Designing a minibinder against RuvA

The target is Holliday junction branch migration complex subunit RuvA, from Actinomycetota: MIRFVRGHLVAADADGVVVGMGGMGFGVRISDSTRADLPGIGSEVVLHTHLVVREDALDLYGFSDESERLIFESLLAVNGVGPRSALAICGLGTPQAVALAIGGGDVAYISKAAGVGKKTAERVILELRDKVGVAGGADVNGIVATGPRGGAREGLVALGFRPDKVDAALAGADADMDEEALIRHGLAVLGR

The starting binder has 85 residues: MTYQEQHEQVLADLFEAVDEAFADFLELMAAVAESGLDEGEKEERRERLAEMHAATLMALEQEFQRQVQRVFRENRERKARERRQ

Predicted complex (target, then binder):
């Protein structure tokens, strides 16, 4: 399985990049976040890749950060999210910011992506929030959280509860809870 | 193998073949650089090696395209059989 490509950056344009390897150029589609991380033309580049296979076409997608590729792959599994929409969501910010927005239920942030409406953003969050926040998304545990869930986590940790216990307590909370409700929920679980 | 896995294997085979061809090319270029040939002879040898490498890459691209089209065709035939059932 191809998990990455290593070569030198031959060209970059609005559609993606060309990575040169051994004299052959490979076209790779990238997110805006990966574009911002690219080295100069002629420099060595390593991209984590995902091959999108259609009935009569192949497109290679590349990411400077493995966490970004994992988010892209998770997004592709959501109904109504194709490669372009997934790439647009990945391009909203760092992999950490995107993961926090999904885990924190930030519909407004996710729907900023081109071609991603409110319903699609809600579906992304519904299907992925537990996978990003609980199922071993290590980057979420190490990221400064934002939104209601981030505020609740920070508040509960400041009260002296262990971060891992706080994360477990908040994982069971409804997506619609505001920060005060999440703190109340977390205290109820943790106070047992 | 799934349709996705077939295409991933075809692409992986191309990457591996290009890496091997380039490693061979670099080894031959180093041998020319380390040789006792005069500079004119070295230049002729480097030019010949570059031509051979380009021809190898063309053959690899052609084989890649053949394999991609084979996988597309087999998938269309499989879908056609499934519709008849």
């Amino acid at each position: 399985m191809i998990r990455f490509v290593r070569g030198h950056l031959v060209a970059a344009d609005a559609d993606g990049v060309v990575v040169g390897m051994g004299g052959m150029g490979f076209g790779v589609r990238i997110s805006d976040s990966t574009r911002a991380d690219l080295p100069g033309i002629g420099s060595e580049v390593v991209l984590h890749t995902h091959l999108v296979v259609r009935e009569d076409a192949l497109d290679l997608y590349g990411f400077s950060d493995e966490s970004e590729r994992l988010i892209f792959e998770s997004l592709l599994a959501v109904n109504g999210v194709g490669p372009r929409s997934a790439l647009a969501i990945c391009g909203l910010g760092t992999p950490q910011a995107v993961a926090l927005a999904i885990g924190g239920g930030d519909v407004a942030y996710i729907s900023k992506a081109a071609g991603v409406g409110k319903k699609t953003a809600e579906r992304v969050i519904l299907e992925l929030r537990d996978k990003v926040g609980v199922a071993g998304g290590a980057d979420v545990n190490g990221i400064v959280a934002t939104g209601p869930r981030g505020g609740a986590r920070e508040g509960l940790v400041a009260l002296g509860f262990r971060p891992d216990k706080v994360d477990a307590a908040l994982a069971g909370a409804d997506a619609d809870m505001d920060e005060e409700a999440l703190i109340r929920h977390g205290l109820a679980v943790l106070g047992r | 193998m799934t349709y996705q896995e077939q295409h991933e294997q075809v692409l992986a085979d191309l990457f591996e073949a290009v890496d091997e061809a380039f490693a061979d090319f670099l080894e031959l270029m180093a041998a020319v650089a380390e040789s006792g040939l005069d500079e004119g002879e070295k230049e002729e040898r480097r030019e010949r090696l570059a031509e051979m490498h380009a021809a190898t890459l063309m053959a690899l691209e052609q084989e890649f395209q053949r394999q991609v089209q084979r996988v597309f065709r087999e998938n269309r035939e499989r879908k056609a059989r499934e519709r008849r059932q």

The target site has a hydrophobic floor of strand residues, including Met21, Met24, Phe26, Leu51, Val53 and Leu58. Around it lie loops carrying Ile2, Gly22 and Gly23, and Arg54 through Ala57. The binder meets this surface with two helices. All structures and changes in binding described here are computed, not measured. Each candidate is built from, and compared with, the best design so far, called the baseline.

1. Problem: What follows from mutating binder Arg83 to Gly, in the second helix? Solution: Predicted affinity is essentially unchanged, and the baseline stays. Neither residue makes lasting contact with the target.

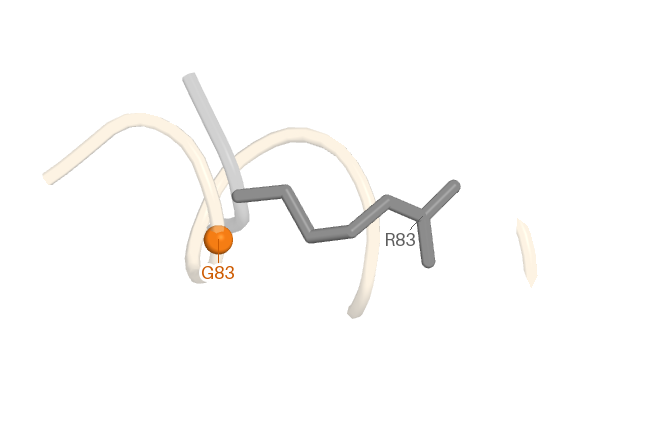
Arg83 to Gly, with the old residue gray and the new orange; target residues, blue in close-ups, are too distant to appear here. These views use one predicted model apiece and draw its polar contacts as dashes; the text follows the consensus of the predictions, so the two can differ.

2. Problem: How does binder Phe22 to Gln, in the first helix, fare? Solution: It scores below the baseline and is dropped. Both side chains rest against target Gly22, and binder Val18 even gains contact with target Met21. A flat ring probably covers the exposed glycine backbone better than a flexible, polar amide does.

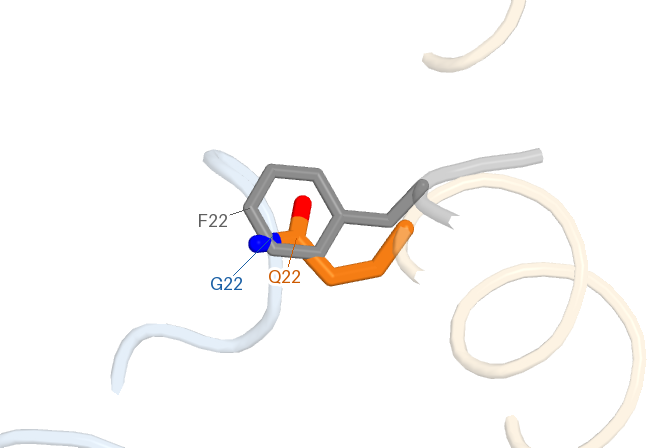
Binder Phe22 to Gln beside target Gly22.

3. Problem: What does binder Phe15 to Ile, in the first helix, do? Solution: Predicted affinity rises, making this the baseline. Phenylalanine touches target Ile2, Val5, Met21 and Phe26, whereas isoleucine here keeps only Phe26. Meanwhile, binder Phe72 reaches target Leu58. A smaller hydrophobic residue may let the helices settle more comfortably.

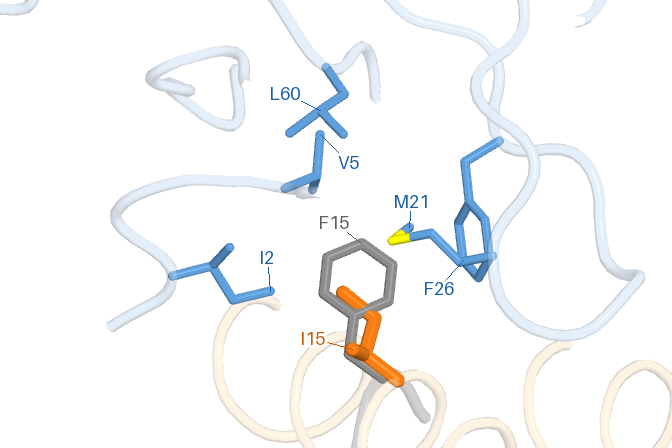
Binder Phe15 to Ile among target Ile2, Val5, Met21, Phe26 and Leu60.

4. Problem: What happens with binder His53 to Leu, in the second helix? Solution: Predicted affinity falls sharply, so histidine stays. It hydrogen bonds to the backbone of target Gly22, which leucine's side chain cannot do. The candidate has no reliable placement on the target, suggesting that this bond helps position the binder.

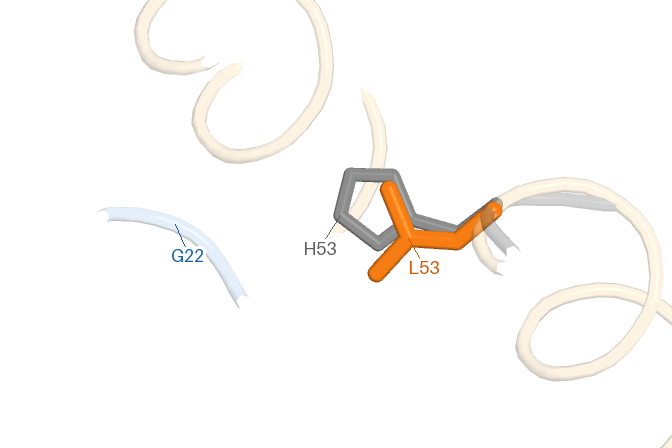
Binder His53 to Leu near target Gly22, with the candidate overlaid on the baseline's pose.

5. Problem: Where does binder Leu14 to Trp, in the first helix, rank? Solution: It scores far below the baseline and is discarded. Leucine nestles against target Met24 and Phe26, while tryptophan leaves the binding arrangement uncertain. Its indole ring is probably too bulky for this part of the floor.

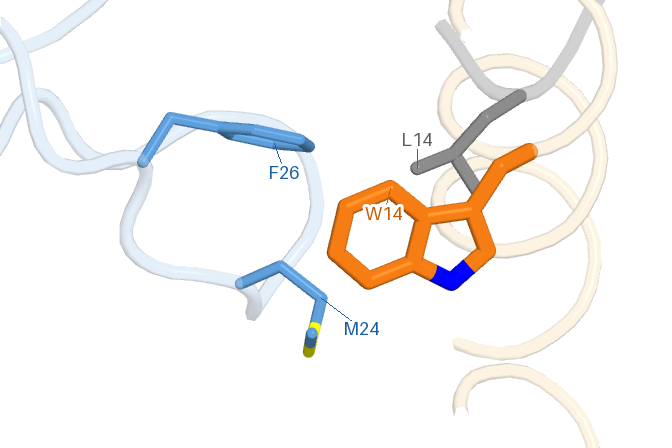
Binder Leu14 to Trp beside target Met24 and Phe26.

6. Problem: What comes of pairing binder Ala50 to Gln with Glu51 to Ala, in the second helix? Solution: Predicted affinity rises, and both mutations carry forward. Neither position consistently touches the target before or after, so contacts do not explain the gain, and neither mutation can be credited alone.

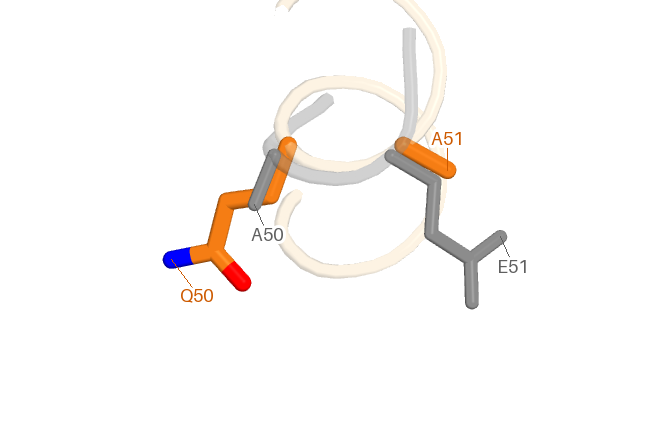
Binder Ala50 to Gln and Glu51 to Ala, with no target residue nearby.

7. Problem: How does binder Lys79 to Tyr, late in the second helix, compare? Solution: It scores far below the baseline and is set aside. Lysine only grazes target Glu55. With tyrosine, the binder is modelled in a different position, where the new residue contacts target Leu100, Ala101 and Gly104 and hydrogen bonds to Asp106. These contacts lie outside the original site and do not translate into a predicted gain.

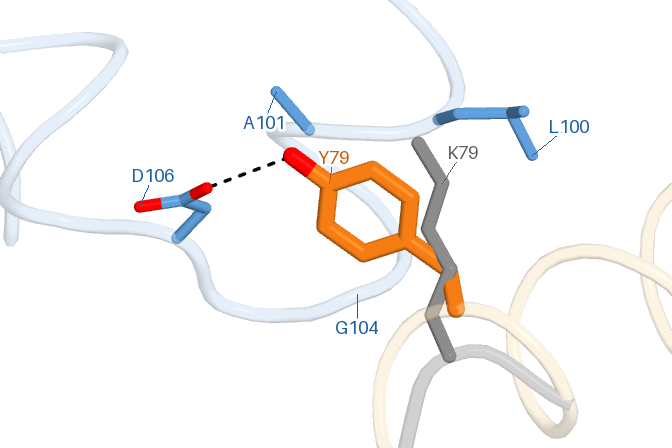
Binder Lys79 to Tyr near target Leu100, Ala101, Gly104 and Asp106, with the old binder overlaid on the new pose.

8. Problem: What is the effect of binder His7 to Ala, in the first helix? Solution: The candidate scores above the baseline and replaces it. Histidine touches target Val53 and Leu58. Alanine keeps only Val53, but binder Tyr3 gains contact with target Arg54. Less bulk may let the start of the helix fit better against that loop.

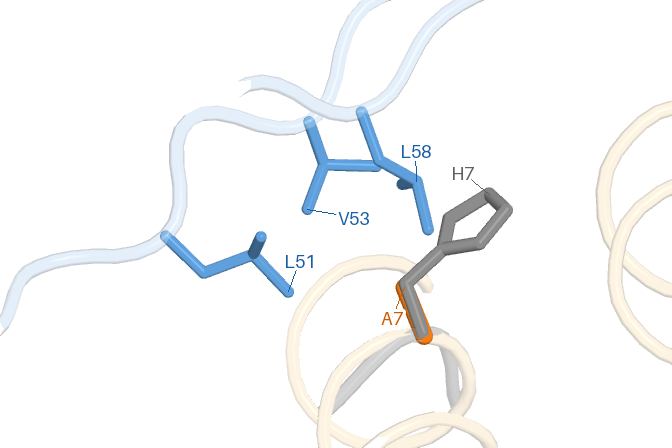
Binder His7 to Ala beside target Leu51, Val53 and Leu58.

9. Problem: How does predicted affinity respond to binder Phe72 to Tyr, in the second helix? Solution: It falls, and the baseline stands. Phenylalanine lies along target Glu55, Asp56, Ala57 and Leu58, while tyrosine retains just Glu55. Binder Ile15 also loses a contact with target Met21 that the baseline has by now acquired. The added hydroxyl may be hard to accommodate, displacing the ring.

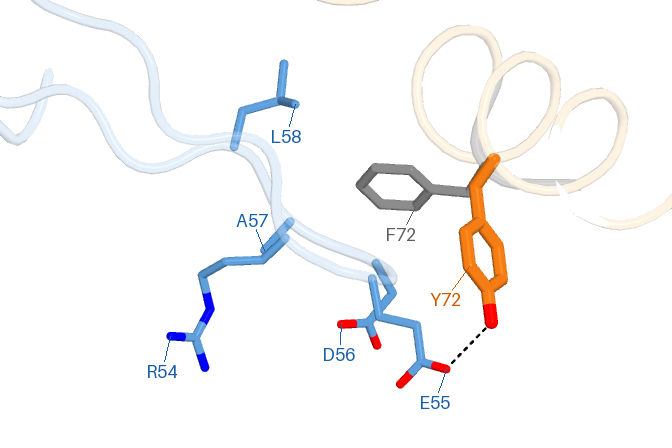
Binder Phe72 to Tyr beside target Arg54 through Leu58.

10. Problem: What about binder His53 to Ala? Solution: Predicted affinity falls steeply, and the mutation is dropped. Alanine cannot supply the hydrogen bond to target Gly22, and no dependable complex emerges. Since leucine fares similarly, the likely cause is the loss of histidine's polar ring rather than size alone.

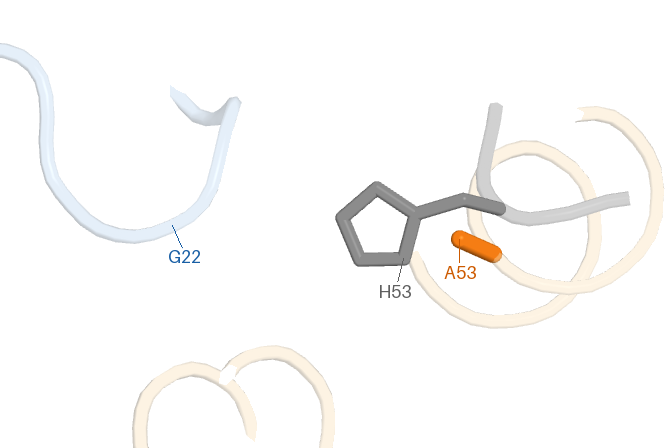
Binder His53 to Ala near target Gly22.

11. Problem: How do binder Ala7 to Arg and Leu11 to Val, in the first helix, fare together? Solution: They score far below the baseline, and neither is kept. Alanine sits against target Val53, and leucine against target Ile2 and Leu51, but the candidate's placement is unreliable. Arginine may crowd the interface, valine may fall short of its partners, or both.

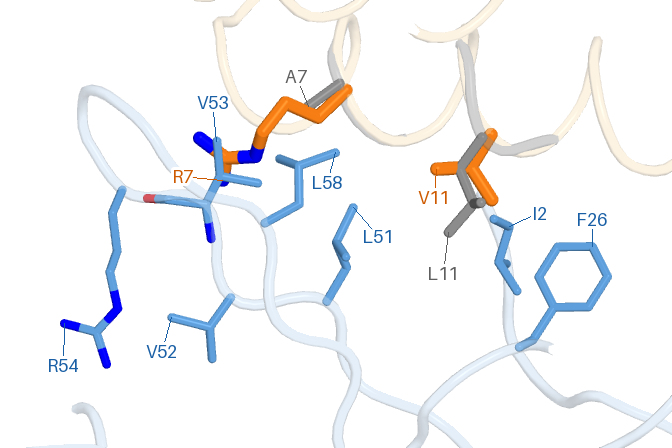
Binder Ala7 to Arg and Leu11 to Val, overlaid on the baseline's pose, near target Ile2, Phe26, Leu51, Val53 and Leu58.

12. Problem: What results from binder Tyr3 to Leu with Phe72 to Arg, one in each helix? Solution: Predicted affinity falls a long way, so both aromatics stay. Tyrosine contacts target Val53 and Arg54 and hydrogen bonds to the backbone of Arg54 and Glu55; leucine keeps only Val53. Arginine trades phenylalanine's broad packing for a hydrogen bond to the backbone of target Glu55. Either mutation could loosen the hold on this loop.

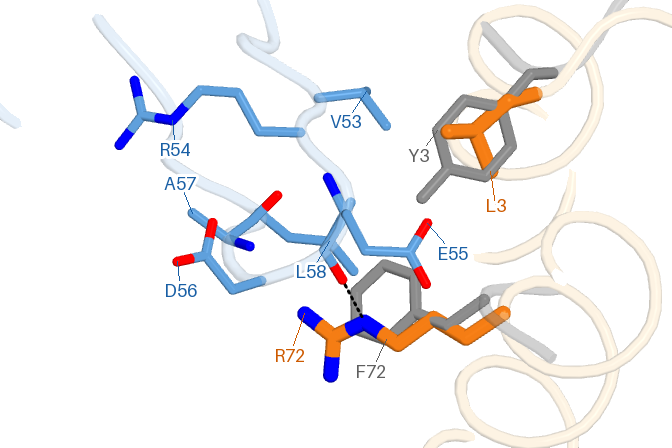
Binder Tyr3 to Leu and Phe72 to Arg around target Val53 through Leu58.

13. Problem: Where does binder Ala17 to Ser with Glu63 to Asp, again one in each helix, rank? Solution: It scores about level with the baseline, which is retained. Neither position engages the target steadily in either design.

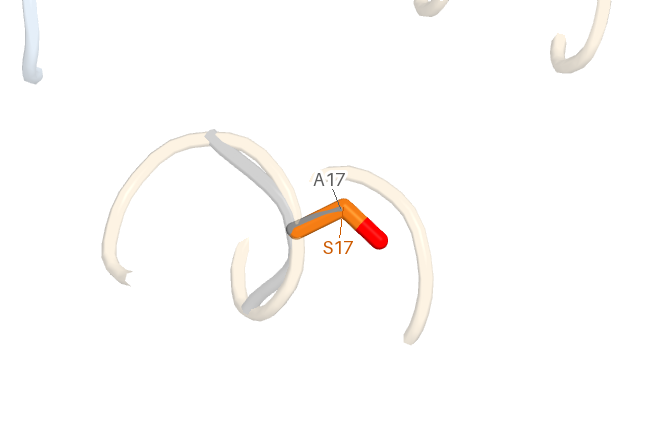
Binder Ala17 to Ser, with no target residue close enough to show.

14. Problem: What does binder Leu57 to Trp, in the second helix, do? Solution: Predicted affinity falls heavily, and leucine remains. It lies against target Gly23 and Met24, whereas the tryptophan candidate cannot be placed with confidence. There is probably too little room beside this loop for so large a ring.

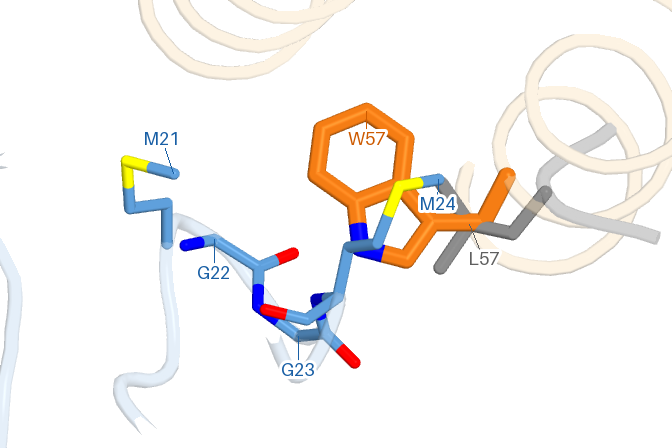
Binder Leu57 to Trp beside target Met21 through Met24.

15. Problem: How does binder Ala12 to Ser, in the first helix, fare with Glu61 to Asp, in the second? Solution: Predicted affinity hardly moves, and the baseline stays. Serine preserves alanine's contact with target Ile2, and both acids merely brush target Met24. Binder Ile15 loses touch with target Met21, at no evident overall cost.

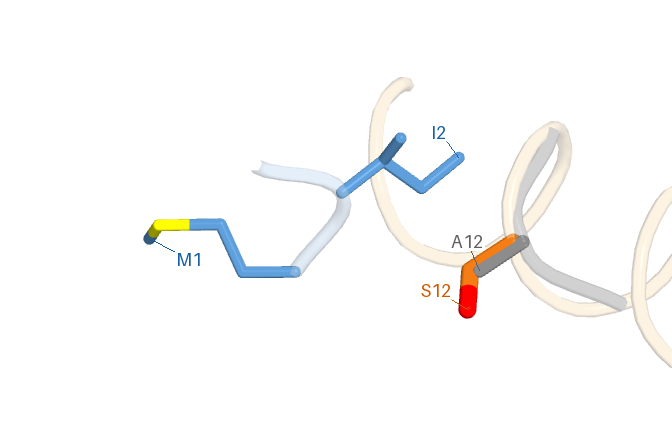
Binder Ala12 to Ser beside target Met1 and Ile2.

The best design combines His7 to Ala, Phe15 to Ile, Ala50 to Gln and Glu51 to Ala. Its interface is confidently modelled, and its predicted affinity is far above that of the start: MTYQEQAEQVLADLIEAVDEAFADFLELMAAVAESGLDEGEKEERRERLQAMHAATLMALEQEFQRQVQRVFRENRERKARERRQ

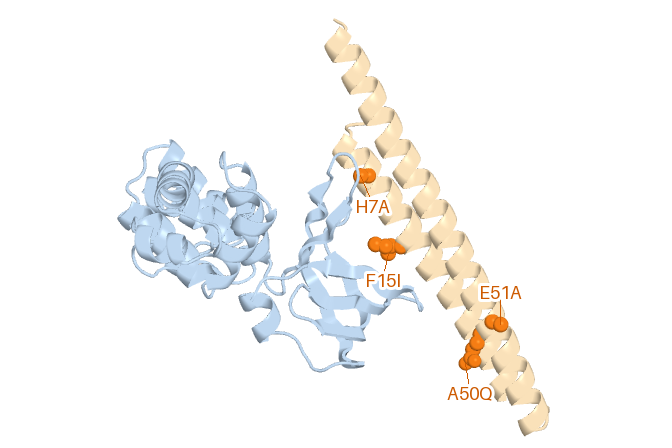
The final complex, with the target pale blue, the binder pale orange and the mutated side chains as orange spheres.

Against this target, the predictions favor moderately sized hydrophobic side chains over the floor: binder Leu11, Leu14, Ile15 and Leu57, with a small alanine at position 7. At target Gly22, they favor a backbone hydrogen bond from binder His53 and an aromatic cover from binder Phe22. Around the target's Arg54 to Ala57 loop, they favor binder Phe72 for packing and probably Tyr3 for backbone hydrogen bonds, although Tyr3 is only mutated in a pair.

The predictions argue against tryptophan at binder positions 14 and 57, nonpolar replacements for His53, glutamine at 22, and tyrosine at 72 or 79. They also disfavor combining Arg7 with Val11, or Leu3 with Arg72. Overall, a snug fit appears to serve this site better than added bulk.